The target is an LPS-assembly lipoprotein from Rhodobacterales.

Target sequence: MWWRRATEALVGWVKPNLRRATRWVAPALLLAACGFAPLYGPGGPGDTLHGQIEIAEPTTENEFEFVARVETRLGRAAAAPMRLDYTITTRSDGLAITADQETQRYNLIGEVRYQVTDTTTGNVLSTGQTNSFTSFSATGTTVATTTAERDARKRLMVILADQAVTHLLASAETFLP

Starting minibinder sequence: PPPPAVKIRFLEHLARKVEELLRQVEQLEEQMDRSGHATEEQEREFEQLFRQVEDVMQQMQNVQNQ

This is the structural model for those sequences.
């Protein structure tokens, strides 16, 4: 029965890699008292909203990069008076075409739509949208192009996160107590 | 330095995804074992589950290397 052998191979590959990926979970729980320290200094854009917004947990790699940057700017809060929810979309378009009609660069375009709500009442306090783009080279090997695309996606998420934080700070007077 | 807390939370999310997918693979394996054969539909589902596990494991590797 071929499926038993296939399942055994899959599990044998997954389990050790899963243990390596999650080895920090148990120590992190023991060190929870250390908590997060803000990564920004005094006078940074996050001072006004620090600890005031709980951010929806990421479920994709793009959302992970976005949330990681937002938390760097605004700090982490698990029981904050406000909540940030977001939707991230991306697409890529070919750029710069050779005389042979081969695409040598791609434009990676992203959008974040976000909403801030009051966690007690459920009222929408603010909404907004950010857009940006970056580009990457497609002229290298397959591995080099895949790496360039992944790096471009990470850069794009950082840009969108910084824009969202700027918009939140600029509008903070309208929804802070 | 210790990894950011969001990285740990996201890796935990991905781990739970993989564990759920493996449960589905094992359930499908049990169905095929009871019948003694795999239908074409079961074979496609098995392959799809394998690809999904591979995709999530790749995401975990990508996040770990950041």
């Amino acid at each position: 029965m071929w499926w038993r052998r296939a399942t055994e191979a899959l599990v044998g590959w997954v389990k050790p890699n899963l243990r390596r990926a999650t080895r920090w979970v148990a120590p992190a729980l023991l060190l929870a008292a250390c908590g997060f320290a803000p990564l920004y200094g005094p006078g940074g854009p996050g001072d006004t909203l620090h600890g005031q917004i709980e951010i929806a947990e990421p479920t994709t790699e793009n959302e992970f990069e976005f949330v990681a940057r937002v938390e760097t700017r605004l700090g982490r809060a698990a029981a904050a008076p406000m909540r940030l929810d977001y939707t991230i979309t991306t697409r890529s378009d070919g750029l710069a075409i050779t005389a042979d009609q081969e695409t040598q660069r791609y434009n990676l375009i992203g959008e974040v739509r976000y909403q801030v709500t009051d966690t007690t009442t459920g009222n929408v306090l603010s909404t907004g949208q950010t857009n940006s783009f970056t580009s990457f080279s497609a002229t290298g090997t397959t591995v080099a192009t895949t790496t360039a695309e992944r790096d471009a996606r990470k850069r794009l998420m950082v840009i969108l996160a910084d824009q969202a934080v700027t918009h939140l700070l600029a509008s903070a007077e309208t929804f802070l107590p | 330095p210790p990894p950011p807390a969001v990285k740990i939370r996201f890796l935990e999310h991905l781990a739970r995804k993989v564990e759920e997918l493996l449960r589905q693979v094992e359930q499908l394996e049990e169905q095929m074992d009871r019948s003694g054969h795999a239908t074409e539909e079961q074979e496609r589902e098995f392959e799809q589950l394998f690809r999904q596990v591979e995709d999530v494991m790749q995401q975990m590797q990508n996040v770990q290397n950041q």

All structures and effects on binding are computed, not measured.

Relative to the starting design, substituting binder histidine 13 to threonine and phenylalanine 46 to asparagine weakens the predicted interaction. In helix 1, His13 rests against target Thr59, whereas threonine only grazes Pro58. In helix 2, Phe46 covers target Trp2, Trp3 and Ala6, but asparagine retains only Trp2. Either loss of packing could be responsible.

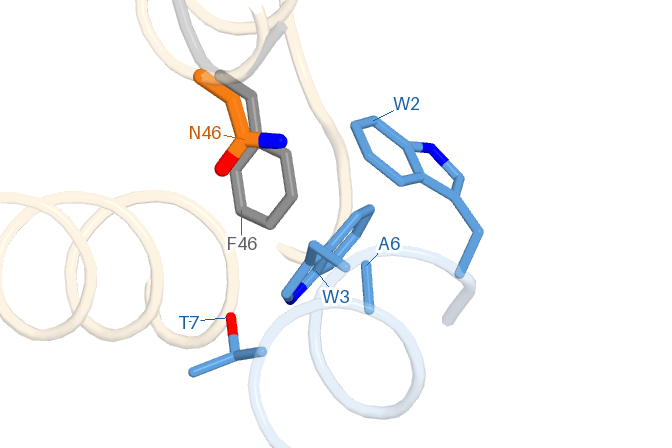
Phenylalanine 46 to asparagine near target Trp2, Trp3 and Ala6, with the old side chain gray, the new orange and the target blue. Each close-up shows one of several predicted models, with close polar atoms joined by dashes; the description keeps to bonds found in a majority of the models.

Introduced together, glutamate 29 to methionine and glutamate 54 to phenylalanine are a predicted improvement for binding. Met29 in helix 1 keeps target Trp3 and Thr7 and adds Arg4, while Phe54 in helix 2 keeps Trp13 and adds Leu10. Nonpolar side chains probably suit this largely hydrophobic target helix better than carboxylates. This variant becomes the current lead.

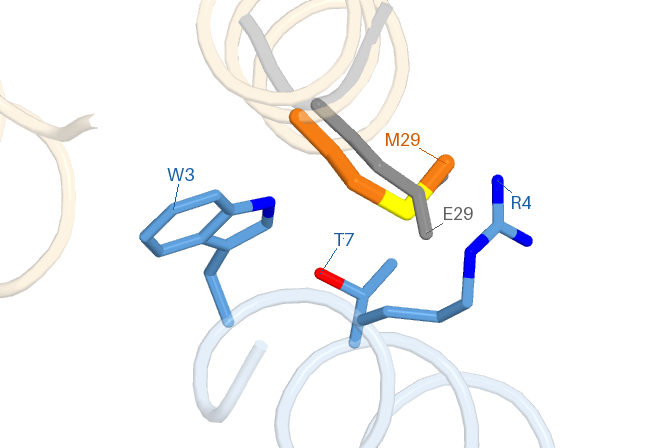
Glutamate 29 to methionine beside target Trp3, Arg4 and Thr7.

With valine 6 to lysine and valine 53 to methionine, the modelled association deteriorates sharply. No reliable complex emerges. In the current lead, Val6 of helix 1 nestles among target Pro58, Phe64, Val67 and Ala68, an unlikely home for a charge, though enlarging Val53 against target Leu10 may also matter.

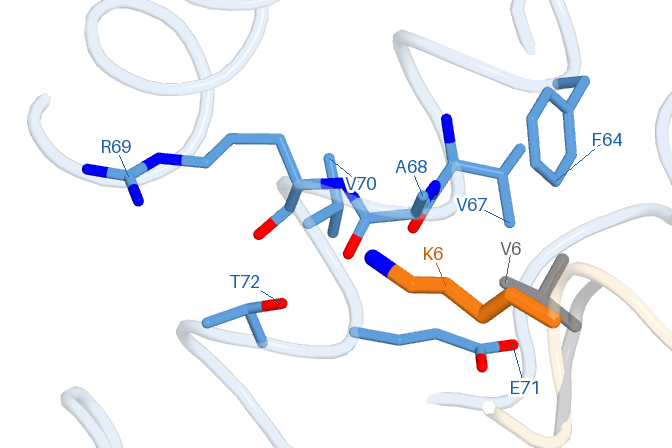
Valine 6 to lysine, overlaid on the earlier pose near target Phe64, Val67 and Ala68.

Substituting alanine 15 to serine and glutamine 24 to lysine, both in helix 1, spares predicted affinity. Ala15 lies against target Leu18, and serine brushes Leu18 and Thr22. Position 24 makes no lasting contact in either form. The current lead stands.

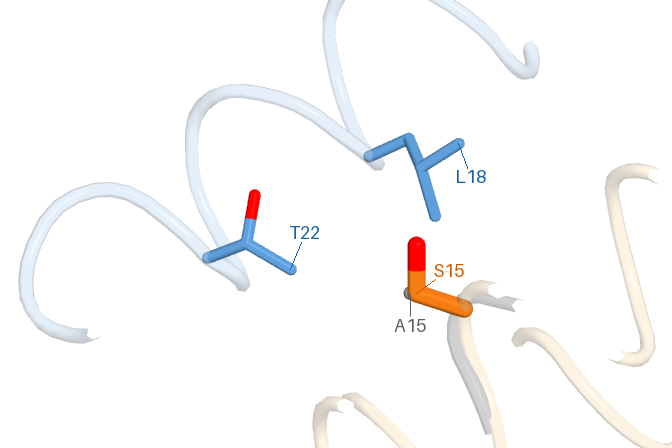
Alanine 15 to serine beside target Leu18 and Thr22.

Relative to the current lead, alanine 5 to valine, arginine 9 to glutamate and leucine 11 to isoleucine make the predicted interaction far weaker. The variant cannot be placed reliably. Ala5 and Leu11 only skim the target, but Arg9 in helix 1 forms salt bridges with target Glu57 and Glu71. Reversing that charge is the likeliest cause, though it is not tested alone.

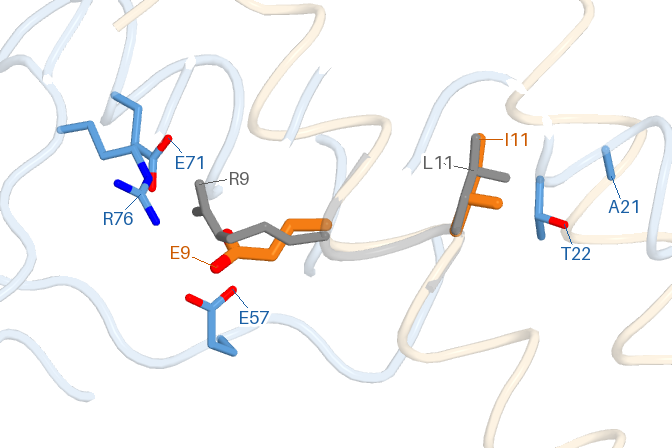
Arginine 9 to glutamate and leucine 11 to isoleucine, overlaid on the earlier pose near target Ala21, Glu57 and Glu71.

In the binder's N-terminal loop, proline 1 to glycine and proline 3 to isoleucine are predicted to be neutral for binding. Both prolines touch target Trp24, Pro1 only lightly, and neither replacement holds a contact. Packing there appears dispensable, and the current lead is unchanged.

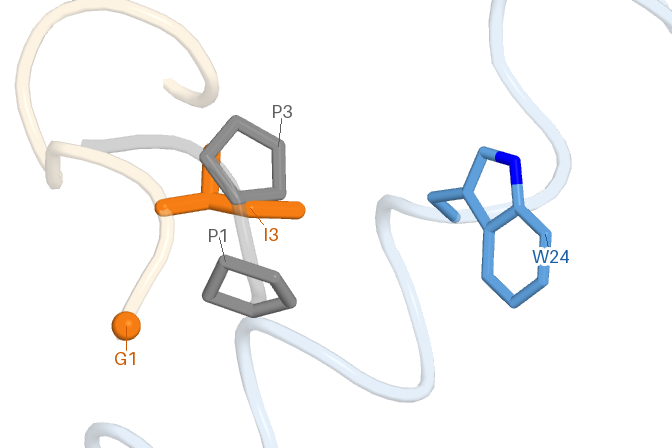
Proline 1 to glycine and proline 3 to isoleucine near target Trp24.

With valine 6 to alanine and methionine 60 to valine, the computed association deteriorates greatly. Ala6 keeps only target Ala68, giving up Pro58, Phe64 and Val67. In helix 2, Met60 packs against target Leu18, which valine merely grazes. The underfilled pocket at position 6 is a plausible cause.

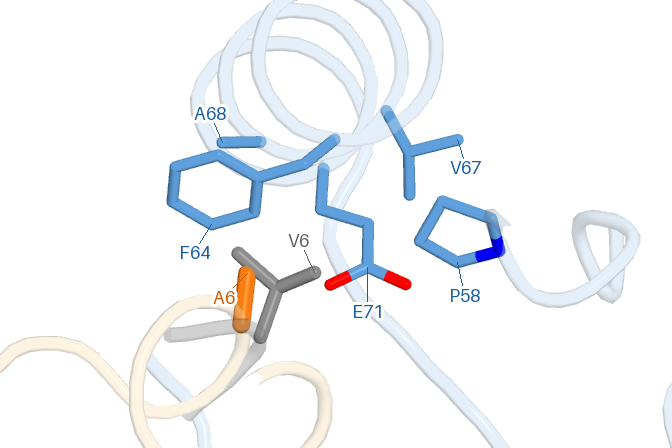
Valine 6 to alanine among target Pro58, Phe64, Val67 and Ala68.

Substituting proline 1 to glycine and alanine 5 to serine boosts predicted affinity. The N-terminal loop leaves target Trp24, and Gly1 forms a backbone hydrogen bond with target Gly35. Binder Pro3 now lies against target Arg76 and Ala77, with a backbone hydrogen bond to Arg76. Ser5, like alanine, only brushes Arg76, so the gain may come from the repositioned loop. Both substitutions enter the current lead.

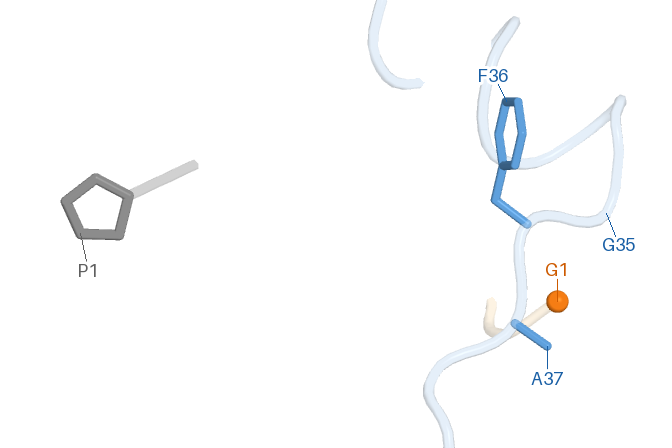
Proline 1 to glycine near target Gly35, Phe36 and Ala37, with the old binder overlaid on the new pose.

Alanine 15 to serine with glutamine 61 to glutamate makes the predicted interaction neither stronger nor weaker. Either residue at position 15 lightly touches target Leu18 and Thr22, and position 61 in helix 2 stays clear of the target. Neither substitution is retained.

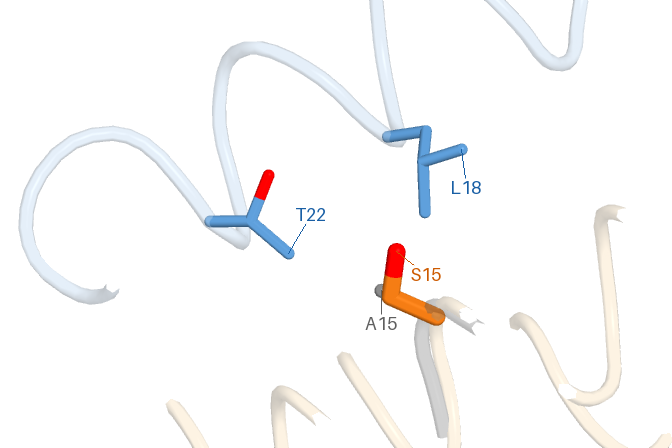
Alanine 15 to serine near target Leu18 and Thr22.

Introduced into the current lead, glycine 1 to leucine, serine 5 to threonine and isoleucine 8 to methionine are a predicted setback for binding. Leu1 trades the Gly35 hydrogen bond for packing against target Leu31, Thr5 drifts from Arg76, and binder Pro3 loses its hold. In helix 1, Ile8 fits against target Val25, Ala28 and Leu29, whereas methionine only skims that surface. Both the loop and the helix appear less well seated.

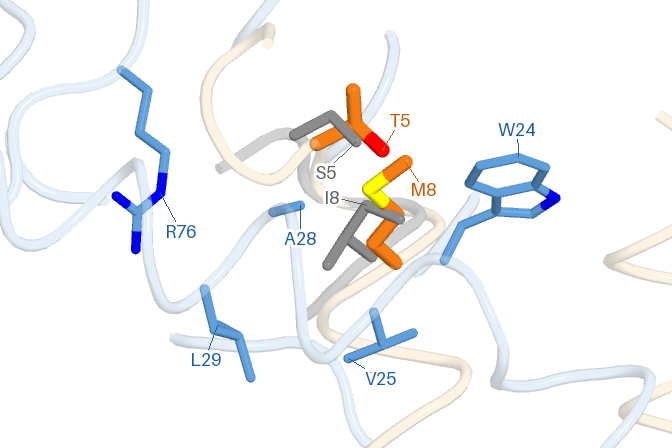
Isoleucine 8 to methionine and serine 5 to threonine near target Val25, Ala28, Leu29 and Arg76.

With glutamate 12 to methionine and leucine 22 to glutamine in helix 1, the modelled association deteriorates. Met12 keeps target Val25 but loses Leu29, and Gln22 keeps target Val14 but loses Leu10. A polar amide probably suits this aliphatic patch poorly, although either substitution could contribute.

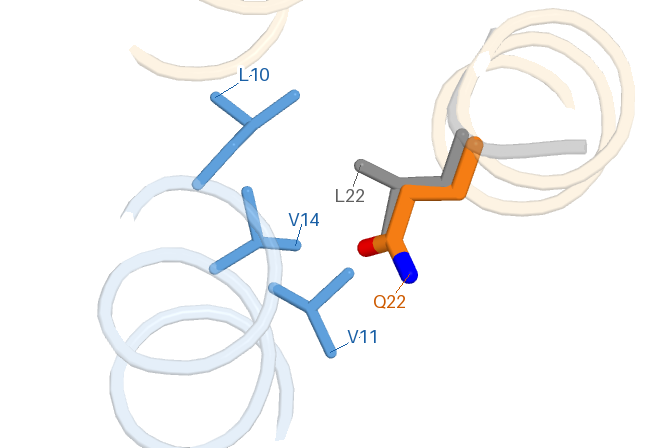
Leucine 22 to glutamine beside target Leu10, Val11 and Val14.

Substituting isoleucine 8 to valine, arginine 9 to aspartate and methionine 57 to alanine severely compromises predicted affinity. No dependable binding mode is found. Aspartate would again confront target Glu57 and Glu71 with a negative charge. The other substitutions shorten Ile8 near target Val25 and Met57, which spans target Trp13, Val14 and Asn17 from helix 2. Their effects cannot be separated.

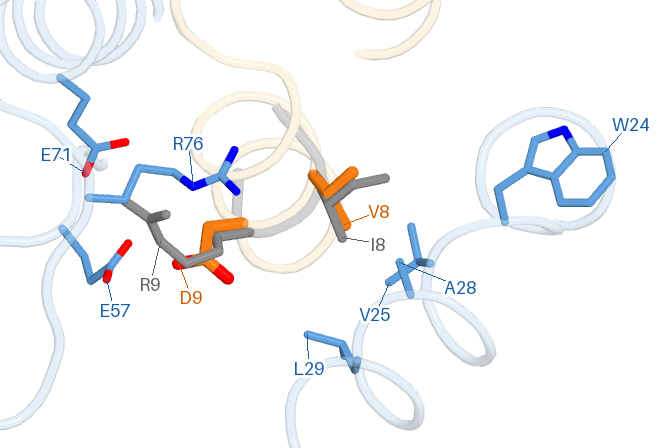
Isoleucine 8 to valine and arginine 9 to aspartate, overlaid on the earlier pose near target Val25, Ala28, Glu57 and Glu71.

Relative to the current lead, leucine 22 to arginine and alanine 38 to serine make the predicted interaction much weaker. Ser38, in the loop between the helices, preserves the contact with target Trp3. Arg22 loses both target Leu10 and Val14, and binder Pro3 leaves target Arg76 and Ala77. As with glutamine, the result suggests that position 22 needs a hydrophobic residue.

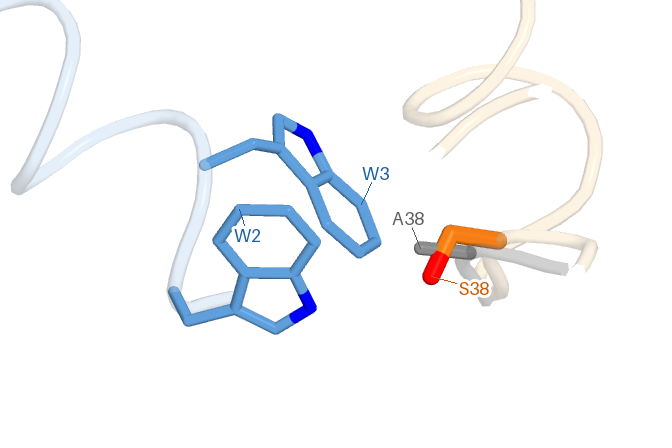
Alanine 38 to serine beside target Trp2 and Trp3.

In helix 1, phenylalanine 10 to leucine and valine 18 to leucine are a major predicted setback for binding. The variant has no trustworthy pose. Phe10 ordinarily spreads across target Pro58 through Glu61 and Phe64, a surface leucine may be too small to cover. Val18 only grazes target Val14, though added bulk there could also interfere.

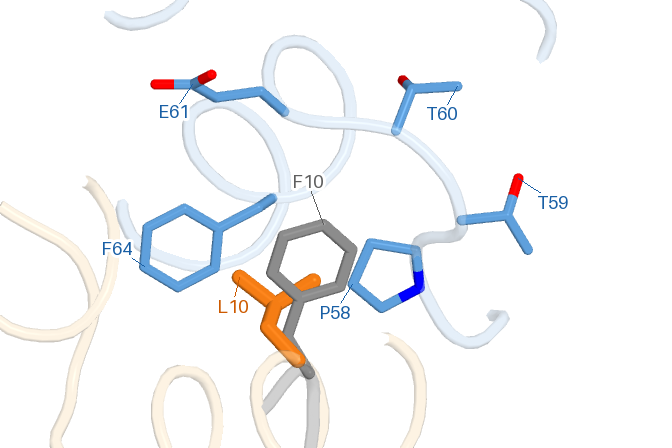
Phenylalanine 10 to leucine, overlaid on the earlier pose near target Pro58, Thr59, Thr60, Glu61 and Phe64.

With proline 3 to isoleucine, leucine 28 to valine and methionine 60 to valine, the modelled association improves. Ile3 preserves proline's contacts with target Arg76, Ala77 and Ala78, Val60 still meets target Leu18, and position 28 remains off the interface. Binder Ala15, Val18 and Met57 now also pack against Leu18, which may explain the gain, though no single substitution can be credited. Tolerance of Val60 here points to Ala6 in the earlier loss. All three are kept.

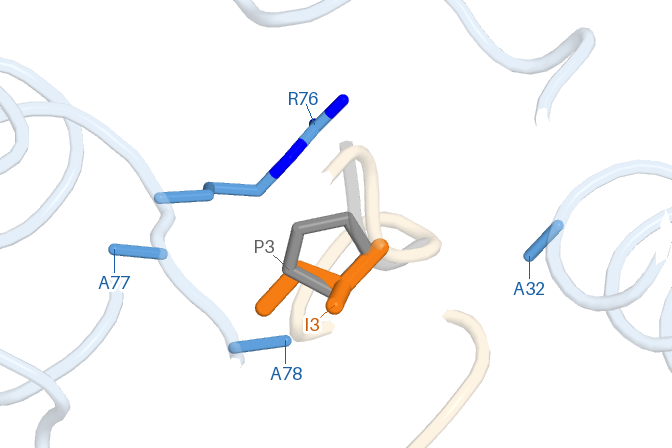
Proline 3 to isoleucine beside target Arg76, Ala77 and Ala78.

This last variant is the best overall and is predicted to bind far better than the starting design.

Final sequence: GPIPSVKIRFLEHLARKVEELLRQVEQVMEQMDRSGHATEEQEREFEQLFRQVFDVMQQVQNVQNQ

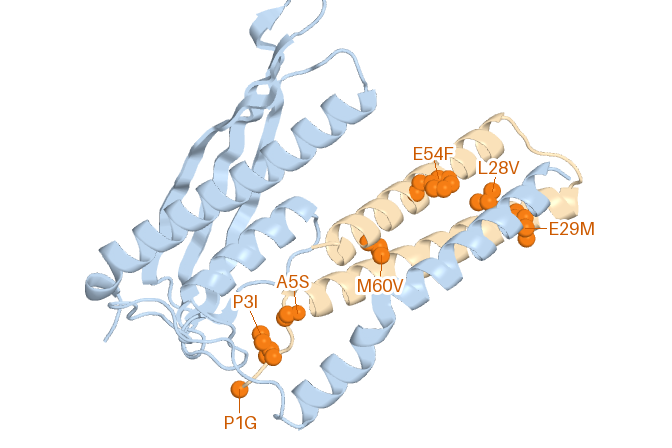
The final complex, with the target pale blue, the binder pale orange and side chains that differ from the start as orange spheres.

The predictions favor a binder that covers the target's N-terminal helix with nonpolar side chains: Leu22, Met29, Phe46, Phe54 and Met57, with Ile8 further along. Around target Pro58 and Phe64, they favor a compact aliphatic residue at binder position 6 and an aromatic ring at 10, with Arg9 pairing with target Glu57 and Glu71. Glycine at position 1 and serine at 5 accompany a loop arrangement that reaches target Gly35 and Arg76. The substitutions to avoid, each inferred from combined changes, are acids at 9, polar or charged residues at 22, lysine or alanine at 6, and smaller side chains at 10 or 46.